The target is the YokE-like PH domain-containing protein from Leptospira.

Target sequence: MQTIEQIKTQIQSLLVNHPHINIDILIAYHPGFLCLPEILEDGEKIQGYCMGLLEGKNKKLGAGKWLVIQTGNGFHFVRKLLFKSGFDSISLERTKVKKITTKMGWFFGKIQWETEEDTIEMLQIGKKDYEFFVKGL

Starting binder: VTAAELASMSKKELNVYKYKKEEAHTVKLYKLAKELRKEAKAAGMSKDEQRRVVHKKVTDAAFNQ

Folding the sequences together gives this model.
Amino acid sequence: MQTIEQIKTQIQSLLVNHPHINIDILIAYHPGFLCLPEILEDGEKIQGYCMGLLEGKNKKLGAGKWLVIQTGNGFHFVRKLLFKSGFDSISLERTKVKKITTKMGWFFGKIQWETEEDTIEMLQIGKKDYEFFVKGL
Amino acid sequence: VTAAELASMSKKELNVYKYKKEEAHTVKLYKLAKELRKEAKAAGMSKDEQRRVVHKKVTDAAFNQ
């Protein structure tokens, strides 16, 4: 578990090193970032993030817009609940991810994580956020 | 909103209140970003300097609800 200040410091460091990142994701989805203290382990470092659409094919991951956080441990998918307290989150350990497929379409990026149990596909990722996130894969 | 009002809310009412508060904060962050860009441009900052100022100050505000 980490503190809000630890999360803030990590995000600010990423933004210093990547000045072209779209700040609008942080603004629009800041409640999701505020959930990270309960999700990240002590010393787990944020290496990248993006936001996109999940189609609801996986019952553990409902349809809608989700934030994904990339760390050395793997990937954390987070969605702050609307009109309810709390959040949804699923974590994929890096060792359990068999294959990651990425594709930049005409306007939006797509990322697919394949595990032994299922496949998670995130769609409609903005180009700048896609490029930032994919570089850290 | 007072402590007494919060204590009297149903779970549904409290969730709606929290959502509206988050929405208001999001609007405030967008307004802050806009104001910061305007001020930085007026001060003669390069686009990179403008982005760095906006990134730092908006991030500070986003995490200090």

All structures and binding effects here are predictions, not measurements, and may be mistaken.

The first variant, Y19L/A62S, scored below the starting design, which served as the reference. Binder Tyr19 had rested against target Leu82 and Phe83, whereas the smaller leucine reached only Phe83. Ser62, like the alanine before it, merely grazed the target. Reduced hydrophobic coverage may explain the drop, though neither mutation was tested alone.

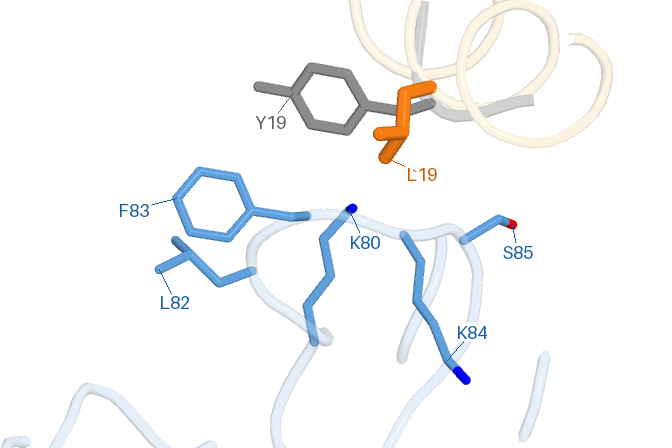
Y19L near target Leu82 and Phe83, with the old side chain gray, the new one orange and target residues blue. The close-ups each come from a single predicted structure, whose polar contacts are dashed; only those that persist from model to model count as bonds in the text.

With Y19Q/L29R, computed binding went down sharply. Binder Leu29 had lain against target Ile27 and His30, and the variant could not be placed reliably. Both mutations put polar groups against largely nonpolar surfaces, probably a poor match.

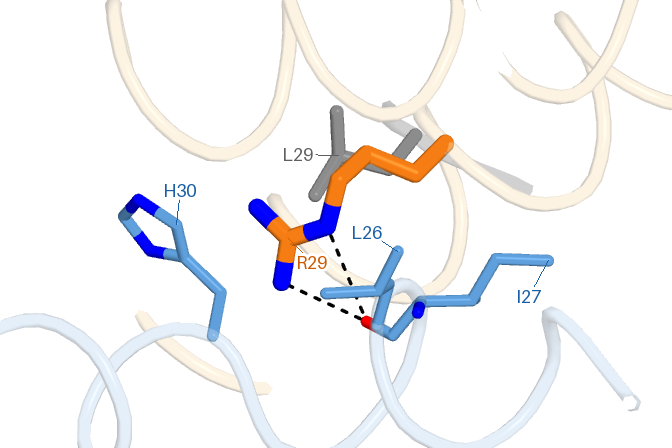
L29R beside target Leu26, Ile27 and His30.

E22M/L29F was far less likely to bind, by the model, and its placement was uncertain. Methionine could not keep binder Glu22's salt bridge to target Lys80, and phenylalanine may have fitted poorly in Leu29's place.

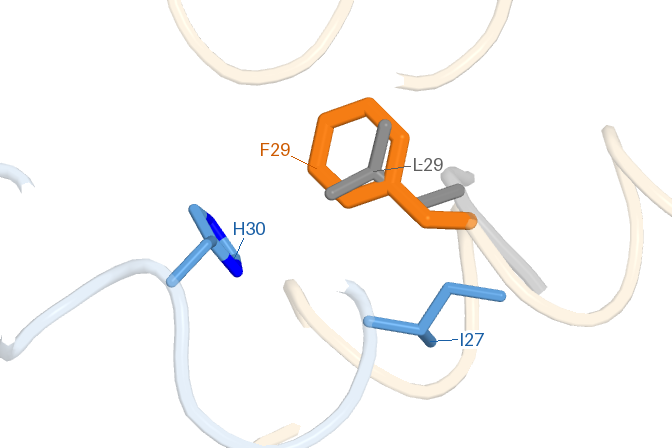
L29F with target Ile27 and His30.

E22L/K56D was expected to be a weaker binder. In the reference, Glu22 met target Pro31 and Lys80, while Lys56 hydrogen-bonded to target Gln12 through its backbone. Aspartate could in principle keep that bond, making the lost salt bridge a plausible cause, but no dependable complex emerged to check.

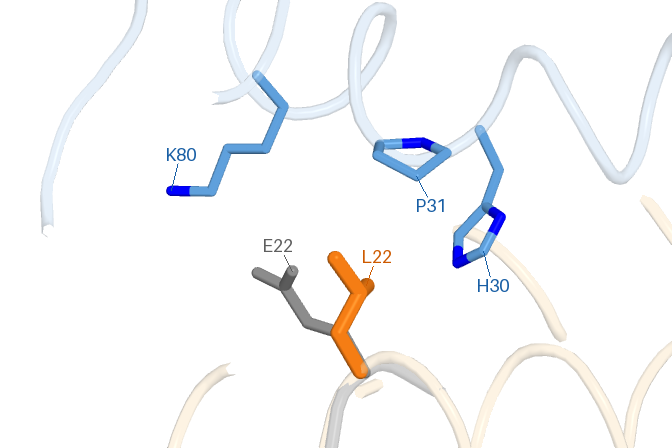
E22L near target His30, Pro31 and Lys80.

L29Y/V58I scored far below the reference. Binder Leu29 and Val58 had both touched target Ile27, with Val58 also reaching Ile23. Enlarging both may have crowded that patch, although the new arrangement was unresolved.

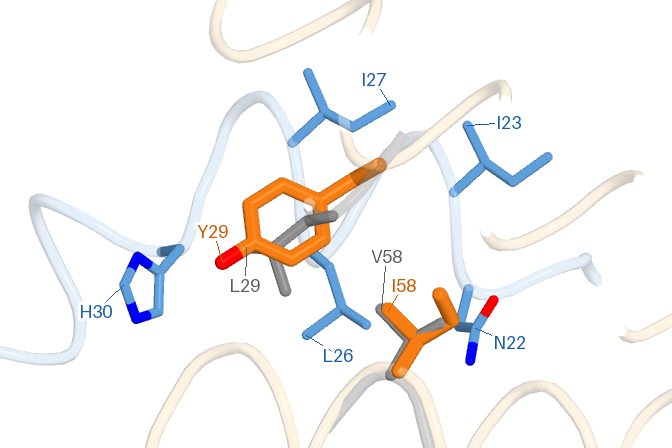
V58I and L29Y around target Ile23, Ile27 and His30.

Computed binding fell with F63Y/Q65L. Binder Phe63 had sat among target Ile4, Ile7, Lys8, Ile11, Leu26, Phe33 and Leu34, and binder Gln65 also touched Leu34. Such a greasy pocket may disfavor tyrosine's hydroxyl, but the model offered no trustworthy structure.

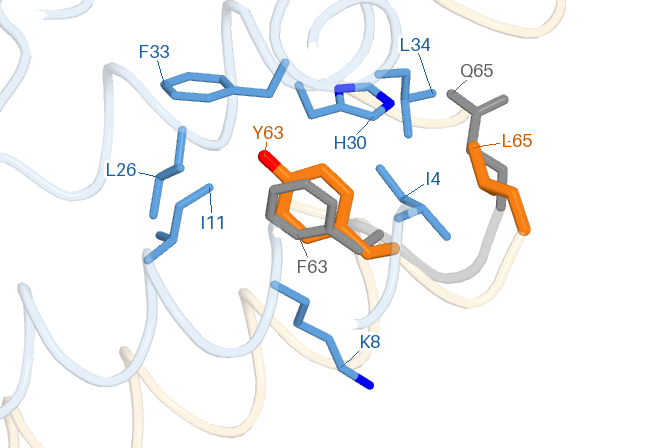
F63Y and Q65L near target Ile11, Phe33 and Leu34.

Y30L/F63Y also scored below the reference. Binder Leu30 kept the tyrosine's contact with target Ile27, but Tyr63 lost target Ile7 and Leu26. This suggested that the more polar ring sat less snugly, though the mutation at 30 could have contributed.

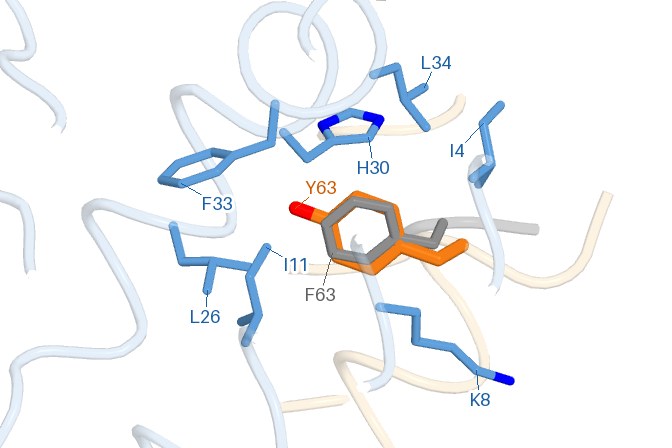
F63Y among target Ile4, Ile11, Leu26 and Phe33.

The model rated E22H/Y30I less likely to bind. Binder His22 still touched target Pro31 but made no salt bridge to Lys80, and Ile30 only brushed target Ile27. Binder Thr26 also lost its hydrogen bond to target His30, so several small losses may have added up.

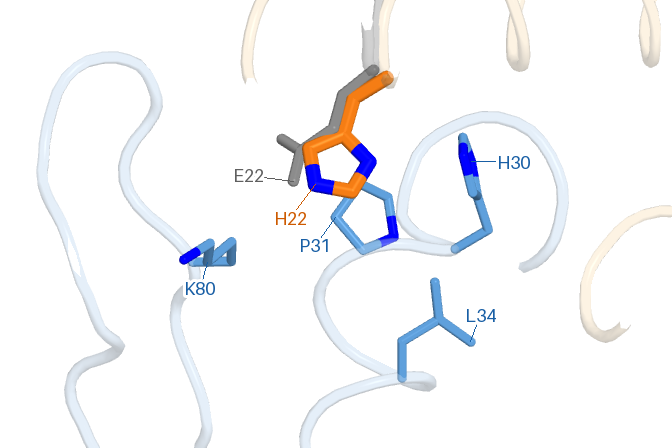
E22H beside target His30, Pro31 and Lys80.

N15D/A62V was expected to be a much stronger binder and became the new reference. Where binder Ala62 had hardly reached the target, valine settled against target Leu26 and His30, plausibly filling a gap. Binder Gln65 also gained a hydrogen bond to His30. Asp15 gave up the asparagine's hydrogen bonds to the target backbone at Phe83 and Ser85 but stayed against Lys84, whose positive charge may suit it. The two mutations' contributions could not be separated.

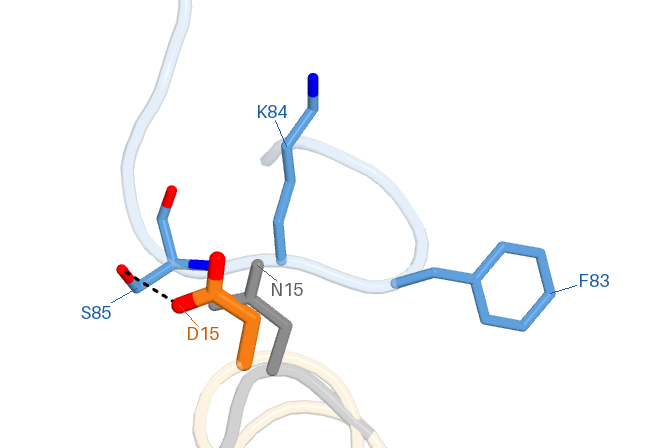
N15D with target Phe83, Lys84 and Ser85.

V54Y/K56Q scored below this new reference. Binder Tyr54 made fuller contact with target Ile23 than valine had, while position 56 only skimmed target Gln12 before and after. These contacts did not explain the decline.

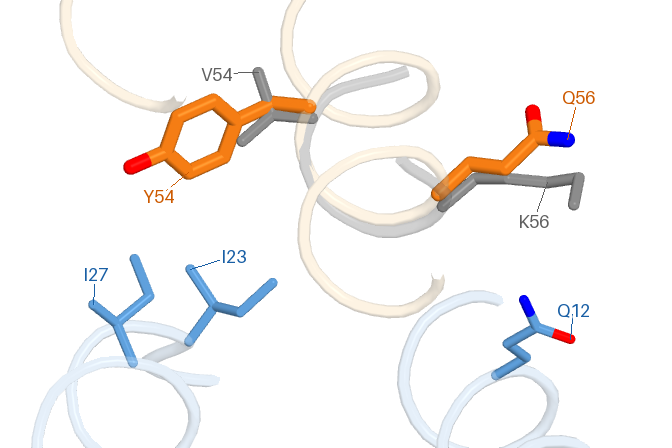
V54Y and K56Q near target Gln12, Ile23 and Ile27.

V16I/T59Y sent computed binding steeply down. Binder Val16 had been peripheral, just reaching target Phe83, but Thr59 had nestled against target Gln12 and Leu26. Tyrosine may have been too bulky there, though no reliable structure showed it.

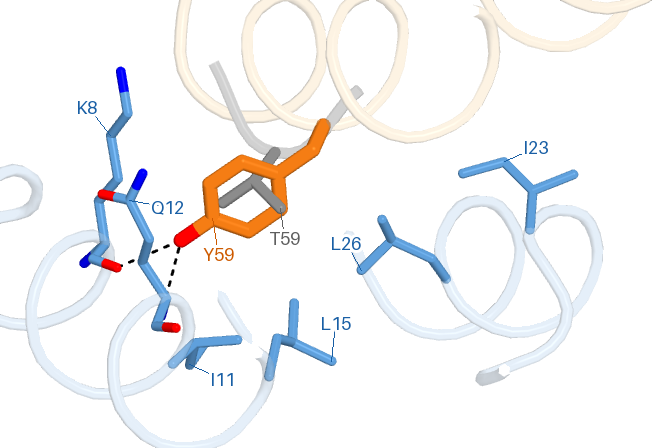
T59Y among target Ile11, Gln12 and Leu26.

E22D/F63A was expected to be a far weaker binder, and the model could not settle on its position. Alanine removed the ring that filled the target's hydrophobic pocket, while aspartate shortened the acid that reached target Lys80. Either could have been costly.

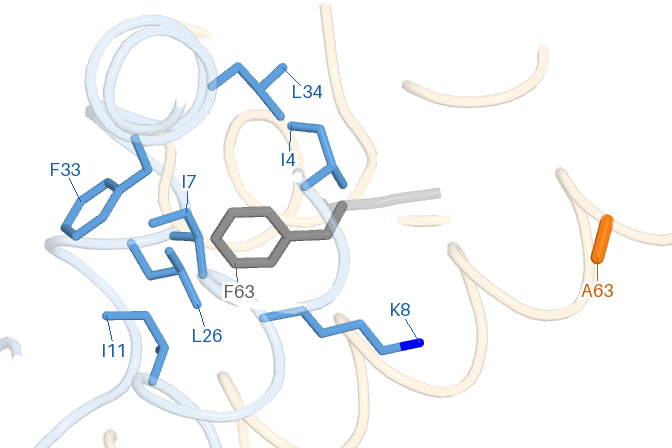
F63A, overlaid on the reference pose, among target Ile7, Ile11, Leu26 and Phe33.

Y30R/V62F was less likely to bind, by the model. Binder Arg30 kept target Ile27 but lost Asp24, and Phe62 added target Ile27 and Phe33 to the valine's contacts. However, binder Glu22 and Thr26 lost their hydrogen bonds to target His30, and Phe63 lost target Ile11. The larger ring may have gained contact at its neighbors' expense.

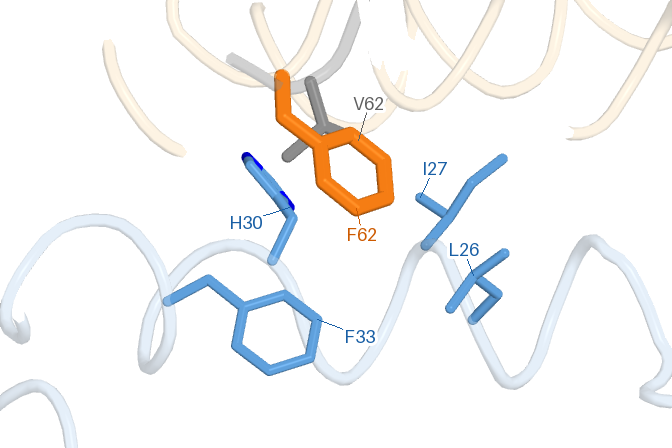
V62F beside target Leu26, Ile27, His30 and Phe33.

T26L/F63I scored far below the reference and yielded no convincing complex. Leucine lacked the hydroxyl with which binder Thr26 could hydrogen-bond to target His30, and branched isoleucine was probably a poor substitute for Phe63's broad, flat ring.

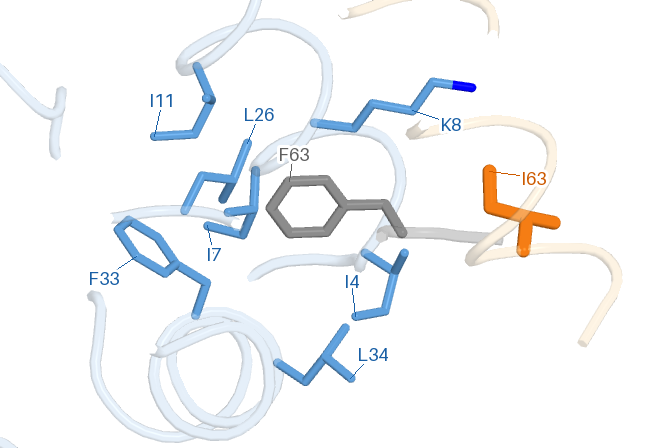
F63I, superimposed on the reference pose, near target Ile7, Ile11, Leu26 and Phe33.

D15L/H25L left computed binding about the same and was not kept. Binder Leu15 touched target Phe83 as well as Lys84, and Leu25 preserved the contact with target His30, although Gln65 lost its hydrogen bond there. Both positions seemed tolerant, unless opposing effects cancelled.

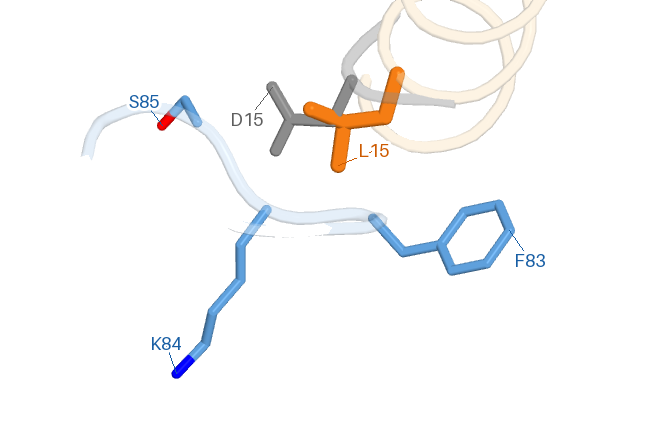
D15L with target Phe83, Lys84 and Ser85.

For E22D/T26R, the model expected a weaker binder. Binder Asp22 kept target Pro31 but lost the Lys80 salt bridge, while Arg26 lay across target Ile27 and Ala28. Binder positions 22, 26 and 65 all lost hydrogen bonds to target His30, which the extra contact apparently did not repay.

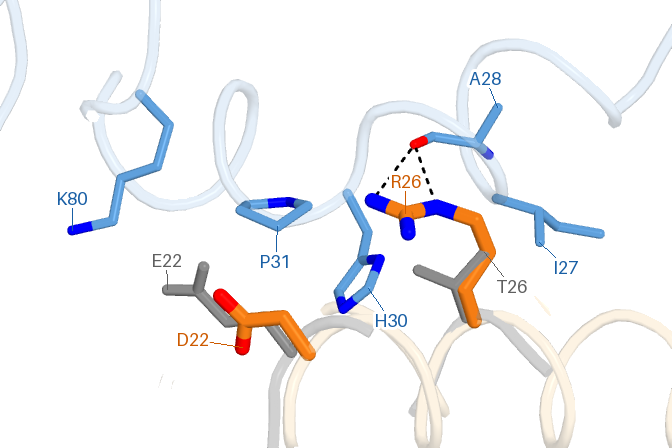
T26R and E22D near target Ile27, Ala28, His30 and Lys80.

With R51N/D60E, computed binding went up, and the variant became the reference. Binder Arg51 had only grazed target Pro19 and His20, but the shorter asparagine sat against Pro19 and hydrogen-bonded to its backbone. Glu60 lost the aspartate's salt bridge to target Lys8 and hydrogen bond to Gln12, while binder Thr59 gained target Ile11. The contacts made Asn51 a plausible contributor, but no variant isolated it.

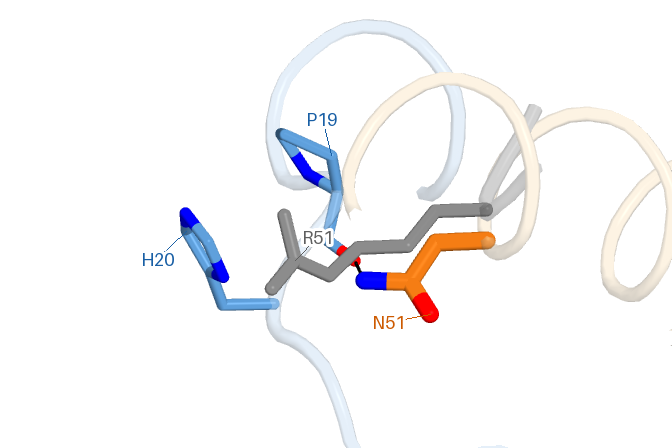
R51N beside target Pro19 and His20.

K18Y/L29V scored far below that reference. Binder Lys18 had touched target Ser85, whereas tyrosine found no consistent partner. Val29 kept target Ile27 but no longer reached His30. Polar contacts around target Lys80 and Ser85 also rearranged, so the shorter reach at 29 may have been only part of the cause.

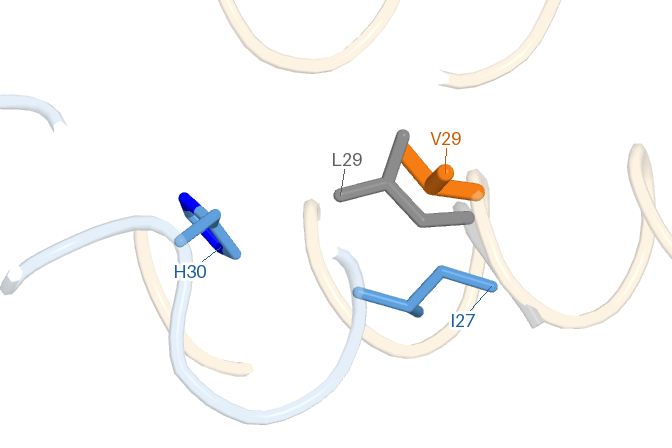
L29V with target Ile27 and His30.

The best design carried N15D/R51N/D60E/A62V and was expected to be a much stronger binder than the starting one.

Final binder: VTAAELASMSKKELDVYKYKKEEAHTVKLYKLAKELRKEAKAAGMSKDEQNRVVHKKVTEAVFNQ

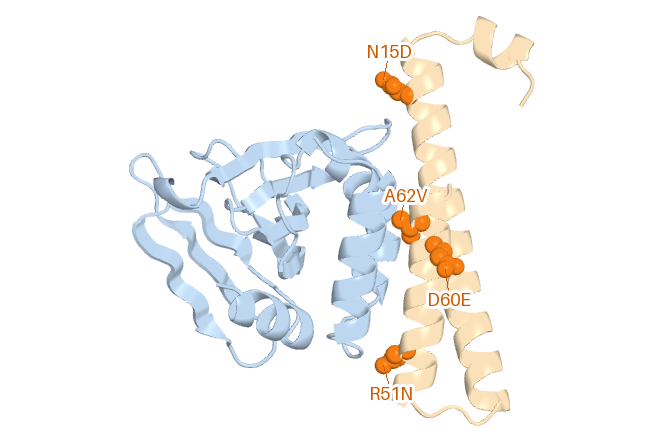
The final complex, with the target pale blue, the binder pale orange and side chains that differ from the start as orange spheres.

For this target, the predictions favored closely fitted hydrophobic side chains on two binder helices. Phe63 filled the pocket around target Ile7, Ile11 and Phe33. Compact Val58, Thr59 and Val62 together covered target Ile23, Leu26 and Ile27, and Leu29 spanned target Ile27 and His30. Every variant that replaced Phe63 or Leu29 scored lower, though each carried a second mutation.

Around that core, the predictions favored polar side chains of suitable length: Thr26 hydrogen-bonding to target His30, Asn51 to the backbone of target Pro19, and glutamate at 22 beside target Pro31. In the final complex, binder Glu22 hydrogen-bonded to target His30 and Ser85, while binder Glu23 supplied the salt bridge to Lys80. Binder positions 15 and 25 appeared more forgiving. By the model, the changes to avoid were shrinking or adding polarity to Phe63, replacing Leu29, Glu22 or the tyrosines at 19 and 30, giving up Thr26's hydrogen bond, and putting large aromatic rings at 54, 59 or 62.